# Mutating a minibinder against Mpv17-like protein 2

The target is Mpv17-like protein 2 from Ostreidae.

Target sequence: MGSKFSAVRQNIMQKHLFVTNVVTTGGLLAAGDAITQNLEIAMNKEGTQKYSLQRTKRMLAVGLALGPFGHLWYSKLVDRLVPGVASTQTALKKILADQIVAGPFFCSAFFFGMALLEGKGVNGASEEVKEKFLPVYMIDWCFWPPAQFINFRFLPMEFRVIYVAVLTLCWNTFLSYYKHRDIPKPSES

Starting minibinder sequence: SEEEEKYKEFKEEYLELQEQLFKTLMKMIKAILKGDEDAIKKLFKKLMKISKKIRKLGKKYGGFVPSRSEQQLMAQQIIFAYVIDEINN

Backbone model:
């Protein structure tokens, strides 16, 4: 019963990959924020910080807005930029394209979108991107390439995707931390 | 091209096996927390079977080096499939 039900669910989700990718992009950003907020609450020595659902909702909304672009990048654009037969060379080119094309776009779009949802306007959102893009993009280079080297060098094939799932949650937790480190905590408002 | 279609088919099969692996792993964690030794043994055998299928698939195709975005979207899909299955169970 369980495996039969799961197989039917799998087929439906495979046919609707766009919706799956959009929903989970939003969900994973929201989950990262939930982790960040609970860590902040646990580490607050004064015990004054309370969970802000509004922060989580903004992270969810930005993730839902970015999901279509992630799906487009994966399903169409990366193959147009790196055409050809699947090989080690094309794989390395796709990995580079992720880092130098997709990375800057999503990093910038994340901070821009968050600032817009916080009511900072286009000018405020542009200033936020200018302030936070380069530090976060450099941290991206320190995090993802070394993590992927470990993945391909040491992990057996069956665990490589699960490893990335855990790392994506860690990365989203960091993004929430870095975005919100300069904003007054909700218990004060 | 034909090679691109073969790689796409490999990724789909790999993803389906990854979804089964993740679901089984989460069930095993639950069984461990409950102390259900019979379930742990059954689930461990199932994990080994799925792992063997993934290794055989990897040997058949060879040279699987996905980009970060490919792995990230696969990870998102296995998580989504698991969550949907948990809601319906």
């Amino acid at each position: 019963m369980g495996s039969k039900f799961s197989a039917v669910r799998q087929n439906i989700m495979q046919k609707h990959l766009f919706v799956t990718n959009v929903v989970t992009t939003g969900g994973l950003l929201a989950a990262g924020d939930a982790i960040t907020q609970n860590l902040e609450i646990a580490m607050n020595k004064e015990g004054t910080q309370k969970y802000s659902l509004q922060r989580t909702k903004r992270m969810l909304a930005v993730g839902l807005a970015l999901g279509p672009f992630g799906h487009l990048w994966y399903s169409k654009l990366v193959d147009r930029l790196v055409p050809g037969v699947a090989s080690t060379q094309t794989a390395l080119k796709k990995i580079l394209a992720d880092q130098i094309v997709a990375g800057p776009f999503f990093c910038s779009a994340f901070f821009f979108g968050m600032a817009l949802l916080e009511g900072k306007g286009v000018n405020g959102a542009s200033e936020e991107v200018k302030e936070k893009f380069l530090p976060v993009y450099m941290i991206d280079w320190c995090f993802w390439p070394p993590a992927q080297f470990i993945n391909f060098r040491f992990l057996p094939m069956e665990f490589r995707v699960i490893y990335v799932a855990v790392l994506t949650l860690c990365w989203n937790t960091f993004l929430s931390y870095y975005k919100h480190r300069d904003i007054p905590k909700p218990s004060e408002s | 091209s034909e090679e691109e279609e073969k790689y796409k088919e490999f990724k789909e099969e790999y993803l389906e096996l990854q979804e089964q692996l993740f679901k089984t792993l989460m069930k095993m964690i639950k069984a461990i927390l409950k102390g259900d030794e019979d379930a742990i043994k059954k689930l461990f055998k199932k994990l080994m079977k799925i792992s063997k299928k993934i290794r055989k698939l990897g040997k058949k195709y060879g040279g699987f080096v996905p980009s970060r975005s490919e792995q990230q979207l696969m990870a998102q899909q296995i998580i989504f499939a698991y969550v949907i299955d948990e809601i319906n169970n």

All structures and binding outcomes here are computed predictions, and none has been tested by experiment.

## Candidate 1: M74V

Each candidate is made from and compared with the parent, the best design so far, initially the starting sequence. M74V shortens a methionine in binder helix 3 that rests against target V161.

The variant is predicted to perform far worse than the parent, and it has no reliably modeled position on the target. Valine is also hydrophobic, but its short, branched side chain may lack the reach and flexibility of methionine.

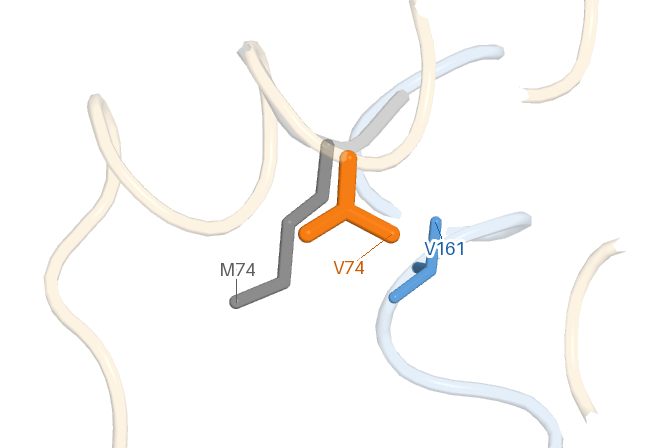
M74V beside target V161, with the old side chain in gray, the new one in orange and the target in blue. Here and below, any dashes link polar atoms that lie close in one sampled model; the description keeps to bonds found in a majority of the models.

## Candidate 2: Q18R

Q18R places a positive charge in binder helix 1, where glutamine hydrogen-bonds to the backbone of target E158 and touches target V161.

Predicted binding drops sharply, so Q18 stays. The complex is too uncertain to assign new contacts. Arginine may look like a natural partner for glutamate, but the original bond is to the backbone, and a longer side chain probably cannot reproduce its geometry.

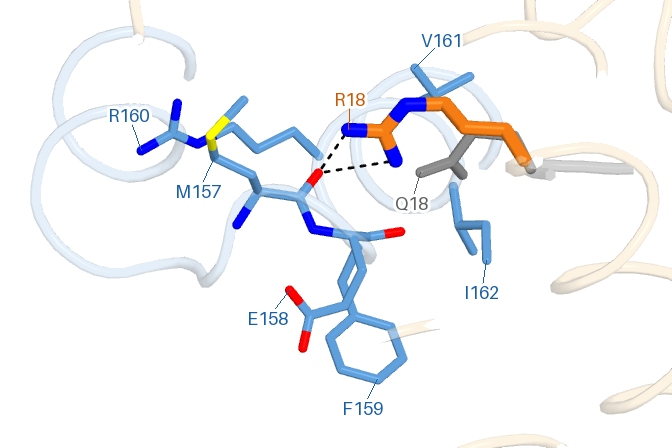
Q18R with target residues M157 through I162.

## Candidate 3: Q18Y

Q18Y puts an aromatic ring in place of the same glutamine, the partner of target E158 and V161.

Modeled binding deteriorates greatly, again without a dependable bound arrangement. Since both arginine and tyrosine fare badly, the site plausibly needs the smaller amide and its backbone hydrogen bond.

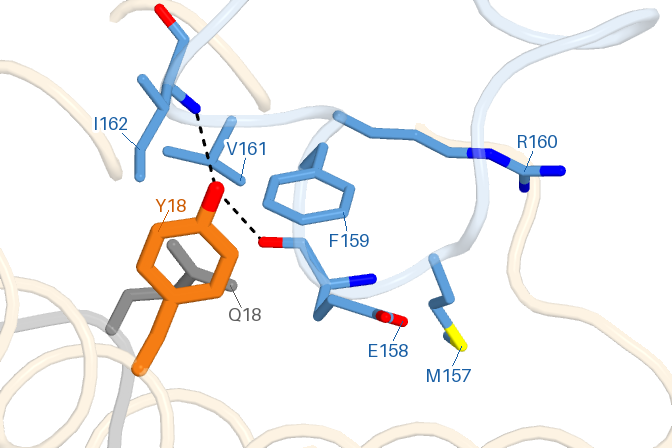
Q18Y with the target segment containing E158 and V161.

## Candidate 4: Y14V+A75V

Binder Y14, in helix 1, hydrogen-bonds to the backbone of target M157 and lies against target M157 and V161. Binder A75, in helix 3, meets target A165. Both become valine.

The pair is predicted to strongly disfavor complex formation and is discarded. No trustworthy placement emerges. Losing the tyrosine's ring and hydroxyl could be responsible, as could crowding at the alanine site, but this candidate cannot separate the two.

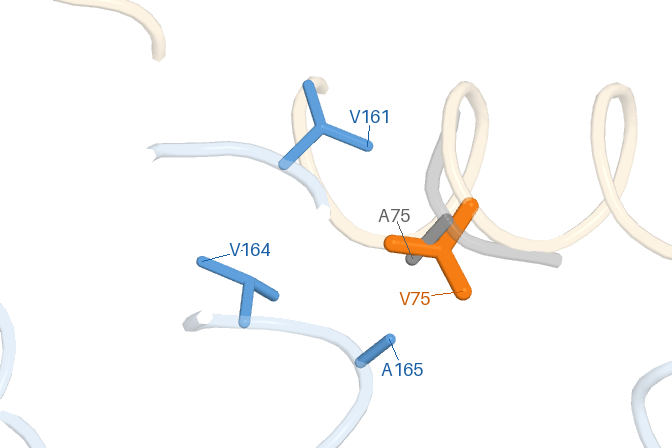
A75V with target V161, V164 and A165.

## Candidate 5: S69W

S69W greatly enlarges a residue in binder helix 3 that hydrogen-bonds to target D98 through both its backbone and its side chain.

Predicted recognition of the target is poorer than in the parent. The tryptophan keeps the backbone bond and touches target W73, D98 and F106, but the side-chain bond disappears. Elsewhere, binder E70 gains a salt bridge to target K94, while binder K11 loses its bond to target Y74. The added bulk seems to disturb more than it contributes, and S69 stays.

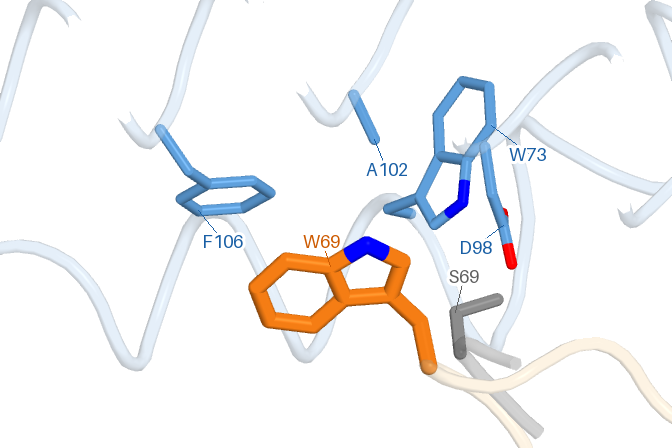
S69W with target W73, D98, A102 and F106.

## Candidate 6: M74Y

M74Y replaces the binder methionine that touches target V161 with a larger, aromatic residue.

Carrying M74Y, the design is expected to bind more weakly than the parent, which is retained. The tyrosine still reaches target V161, and binder I78 now joins it. These contacts do not explain the decline, though a rigid ring may fit less well than a flexible chain.

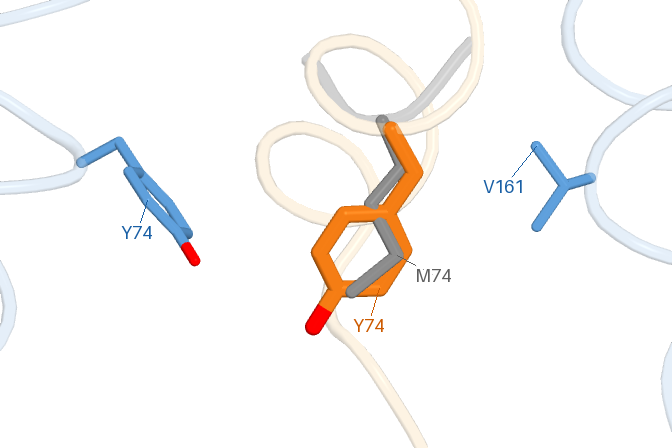
Binder mutation M74Y with target Y74 and V161.

## Candidate 7: Q76H

Q76H alters a glutamine in binder helix 3 that hydrogen-bonds to target T24, T25 and the backbone of N21, and also leans on target T24 and L28.

The variant is predicted to perform better and becomes the parent. Histidine sits against target T24 and T25 without those hydrogen bonds, and binder I79 gains contact with target T24. A compact ring may let the helices fit together more closely. Hydrogen bonds are not always a net gain, because polar groups must shed water to form them.

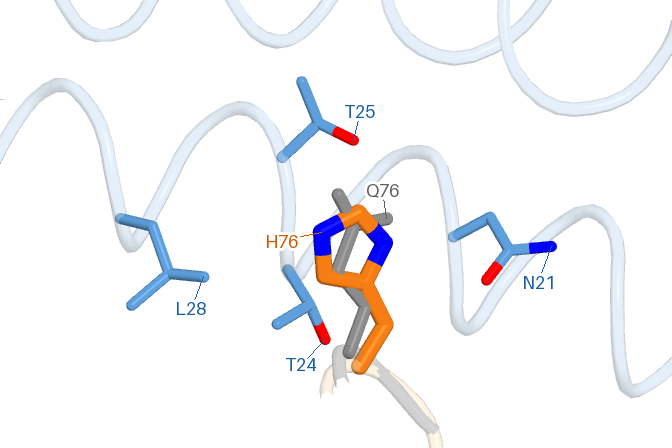
Q76H with target N21, T24, T25 and L28.

## Candidate 8: E70L+M74N

In binder helix 3, E70L removes a charge next to target Y74, while M74N makes the residue touching target V161 polar.

Computed binding falls steeply, and neither mutation is kept. Both new residues retain the old partners, but binder F64 loses contact with target M157. A short amide facing a hydrophobic valine is a plausible cause, although the leucine may share the blame.

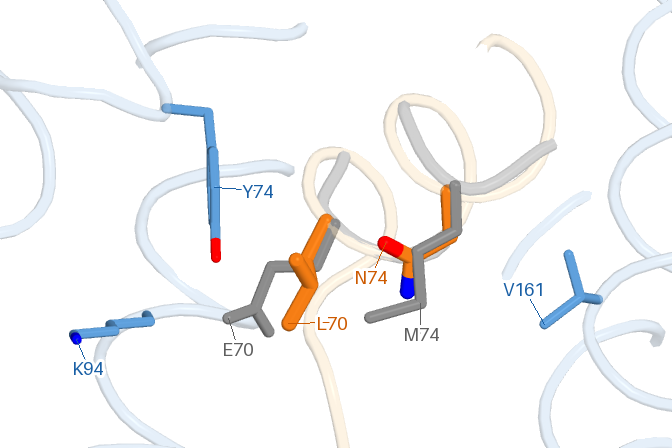
E70L+M74N with target Y74, K94 and V161.

## Candidate 9: E16D

E16D shortens an acidic residue in binder helix 1 that has no consistent contact with the target.

Predicted binding holds steady, and the parent is unchanged. Aspartate finds no lasting partner either, as one might expect for a conservative mutation away from the interface.

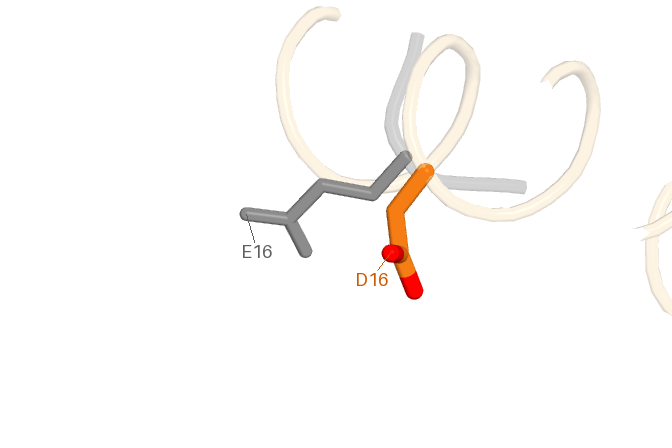
E16D, with no target residue near enough to be drawn.

## Candidate 10: S51R

S51R introduces a long, positive side chain into binder helix 2, where serine touches and hydrogen-bonds to target E158.

Modeled recognition of the target improves, so S51R joins Q76H in the parent. Arginine forms a salt bridge with target E158 and lies along both E158 and F159. Binder E70 also gains a hydrogen bond to target Y74. The benefit likely comes from pairing opposite charges while reaching the neighboring aromatic residue.

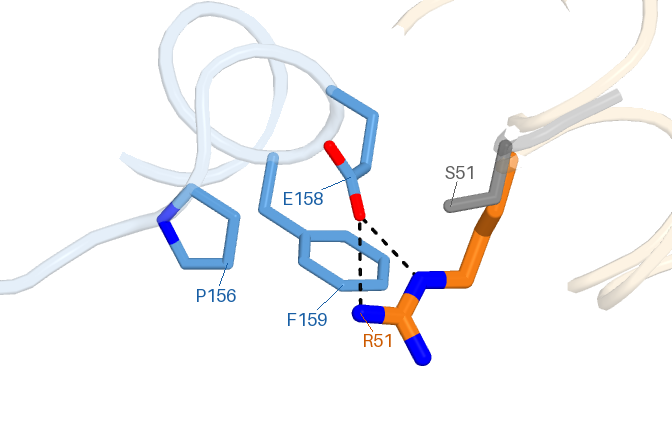
S51R with target P156, E158 and F159.

## Candidate 11: D85Q

D85Q neutralizes an aspartate near the end of binder helix 3 that has no regular partner on the target.

The mutation is predicted to leave complex formation essentially unaffected and is not adopted. Glutamine only grazes target R9, and the bond from binder E70 to target Y74 is lost. Position 85 appears too peripheral to matter much.

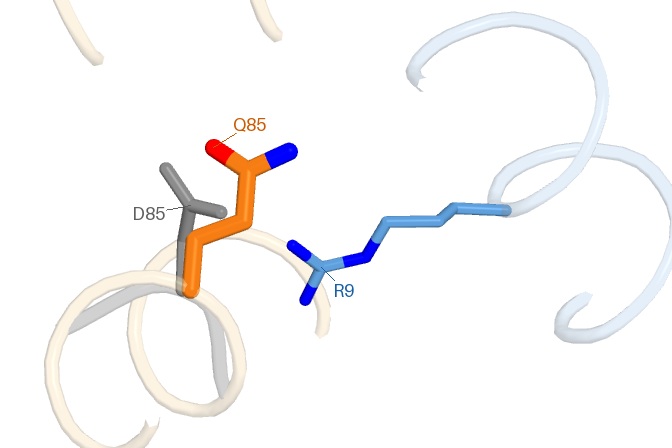
D85Q with target R9.

## Candidate 12: F22T+A75M

F22T removes a ring in binder helix 1 that contacts target I162. A75M lengthens the residue in binder helix 3 that faces target A165.

With both, the design is predicted to be a weaker binder, so the parent stands. Methionine reaches target L28, A165 and T168, but threonine makes no sustained contact. Binder L21 also parts from target F159, and binder Q72 loses its hydrogen bond to target T168. Lost hydrophobic contact on helix 1 may outweigh the methionine's reach, though neither mutation is tested alone.

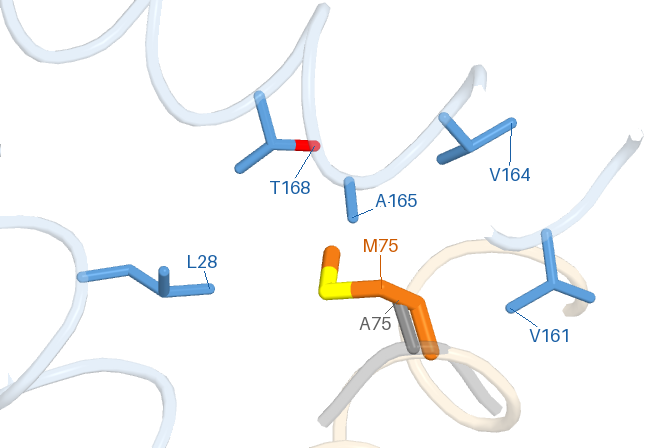
A75M with target L28, V161, V164, A165 and T168.

## Candidate 13: E19Y+R68Y

Two charged binder residues become tyrosine. E19, in helix 1, has no stable target contact. R68, in helix 3, forms a salt bridge with target D140, touches target W144 and hydrogen-bonds through its backbone to target D98.

The variant performs better in the prediction, and both mutations enter the parent. The binder shifts on the target. Its Y68 nestles among target K94, I95, D98, Q148 and F152 and hydrogen-bonds to D98, while its Y19 lies against target R9.

In the new position, binder E12, L15 and E16 engage target Q10, M13 and R9, respectively, while binder K11, L21 and F64 give up contacts with target Y74, E158 and M157. Tyrosine's ring and hydroxyl plausibly suit the mixed polar and nonpolar site around binder position 68, but the gain belongs to the pair.

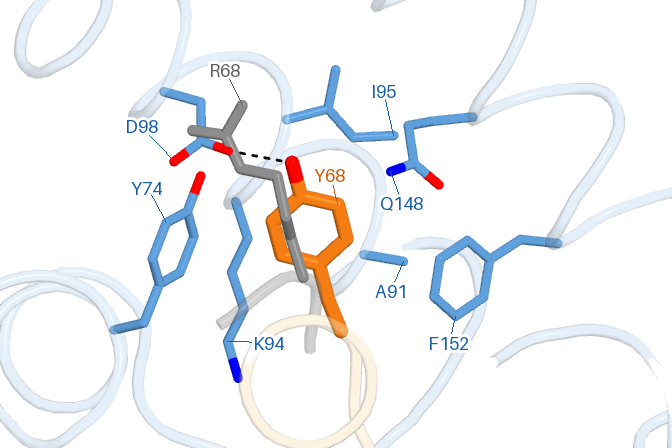
R68Y, with the old binder superposed on the new pose, among target residues including K94, I95, D98, Q148 and F152.

## Candidate 14: E16D

E16D returns in a different setting, since binder E16 now touches target S6 and forms a salt bridge with target R9.

Predicted binding stays level, and E16 is retained. The shorter aspartate merely brushes target S6, R9 and Q10. The salt bridge apparently contributes little, perhaps because water competes for the charges.

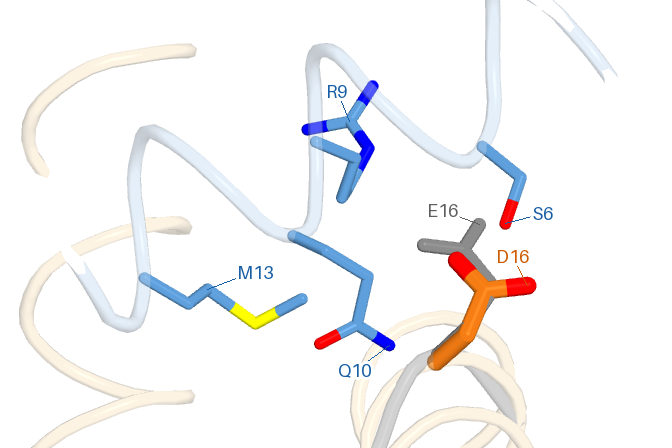
E16D with target S6, R9, Q10 and M13.

## Candidate 15: I84L

I84L moves the branch point of a side chain in binder helix 3 that makes no persistent target contact.

Computed binding is about the same, so the parent stays. Leucine makes only glancing contact with target I12, probably too little to matter.

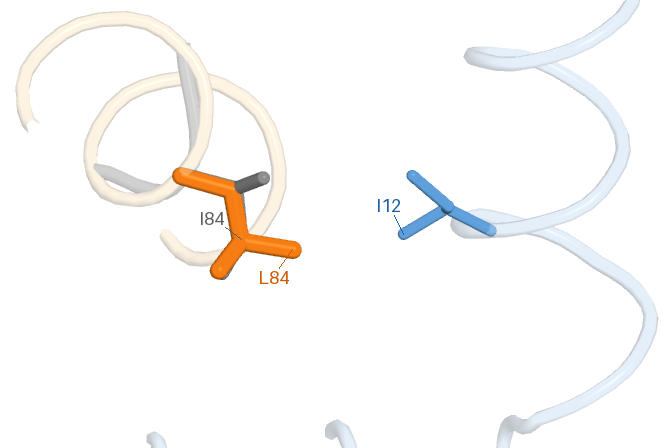
I84L with target I12.

## Candidate 16: M74W

M74W places the largest aromatic side chain where the binder's methionine still meets target V161.

The mutation is expected to disfavor complex formation and is set aside. Tryptophan keeps that contact, and new ones form at target V85 and A86. However, binder Y68 loses touch with target K94 and I95 and no longer hydrogen-bonds to target D98. Accommodating the ring may pull the nearby tyrosine out of place.

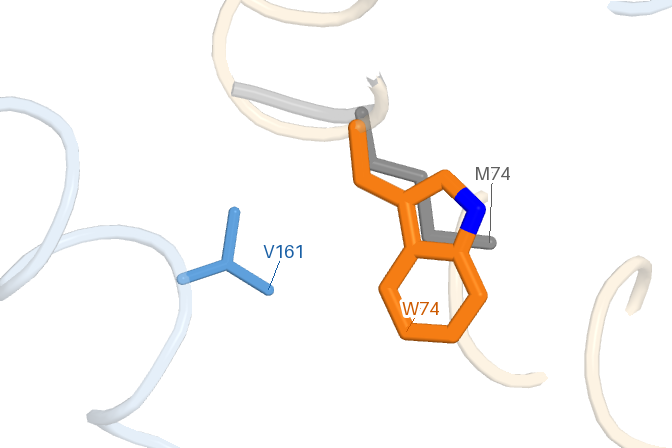
M74W with target V161.

## Candidate 17: L73M+Q77M

Two residues in binder helix 3 become methionine. L73 contacts target Y74 and S75, while Q77 touches target M13 and L17 and hydrogen-bonds to the M13 backbone.

Recognition of the target is predicted to be poorer, and the pair is dropped. Binder M73 retains only target S75. Binder M77 touches target M13, Q14 and L17 but lacks the hydrogen bond, and binder L15 separates from target M13. Losses at either mutated site could account for the result.

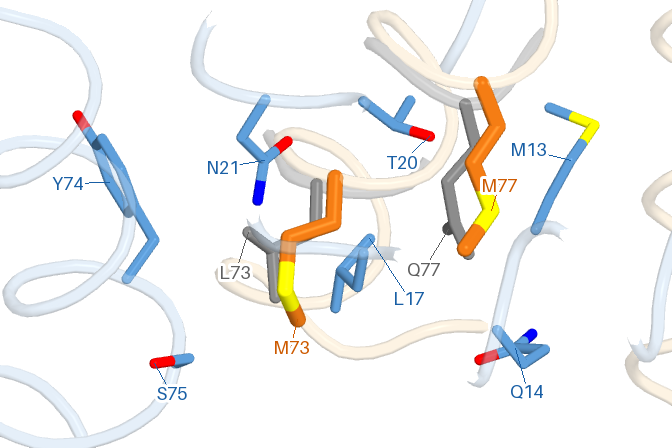
L73M+Q77M with target residues including M13, Q14, L17, Y74 and S75.

## Candidate 18: Y19F

Y19F removes the hydroxyl from the tyrosine in binder helix 1 that rests on target R9.

Carrying Y19F, the design is predicted to bind much like the parent, which keeps Y19. Phenylalanine preserves the contact with target R9, suggesting that the hydroxyl is dispensable.

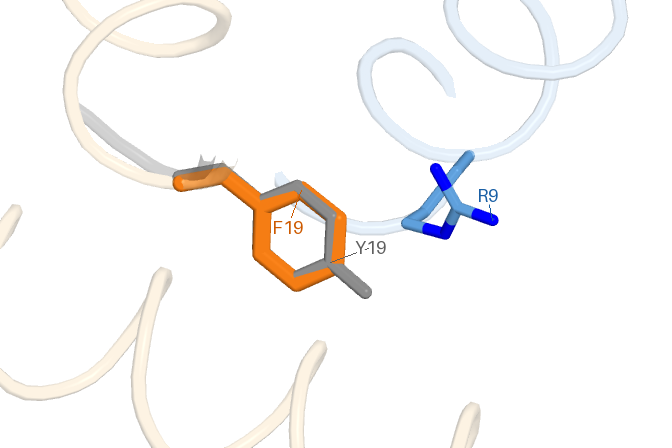
Y19F with target R9.

## The final design: E19Y+S51R+R68Y+Q76H

The best design is candidate 13. It is predicted to bind far better than the starting sequence, and its interface is modeled with confidence.

Final sequence: SEEEEKYKEFKEEYLELQYQLFKTLMKMIKAILKGDEDAIKKLFKKLMKIRKKIRKLGKKYGGFVPSYSEQQLMAHQIIFAYVIDEINN

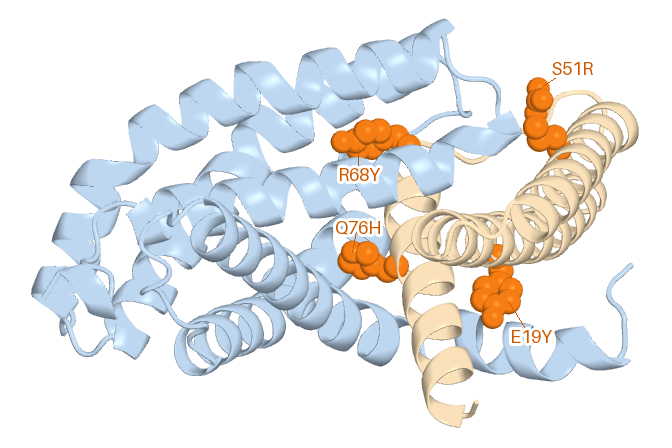
The final complex, with the target in pale blue, the binder in pale orange and the side chains of E19Y+S51R+R68Y+Q76H as orange spheres.

## What this target wants from a binder

Around target M157 to I162, the predictions favor hydrophobic contact combined with well-placed polar groups. Binder Y14 and Q18 bond to the target backbone, binder L21, F22 and L25 cover target I162, and arginine at binder position 51 pairs with target E158. Opposite target V161, flexible methionine is preferred at binder position 74 over every replacement tried.

Along binder helix 3, the models favor histidine at 76, which in the final complex touches target T24 and hydrogen-bonds to target N21, with hydrophobic binder residues I79 and F80 alongside. Tyrosines at binder positions 19 and 68 are favored together, and phenylalanine serves about as well at 19.

The predictions argue against arginine or tyrosine at binder position 18, tryptophan at 69, and valine or large rings at 74. They also disfavor Y14V+A75V, E70L+M74N, F22T+A75M and L73M+Q77M as pairs, while modest changes at binder positions 16, 84 and 85 make little difference. Several disfavored candidates gain contacts, so judge a larger side chain by what the whole modeled interface keeps and loses.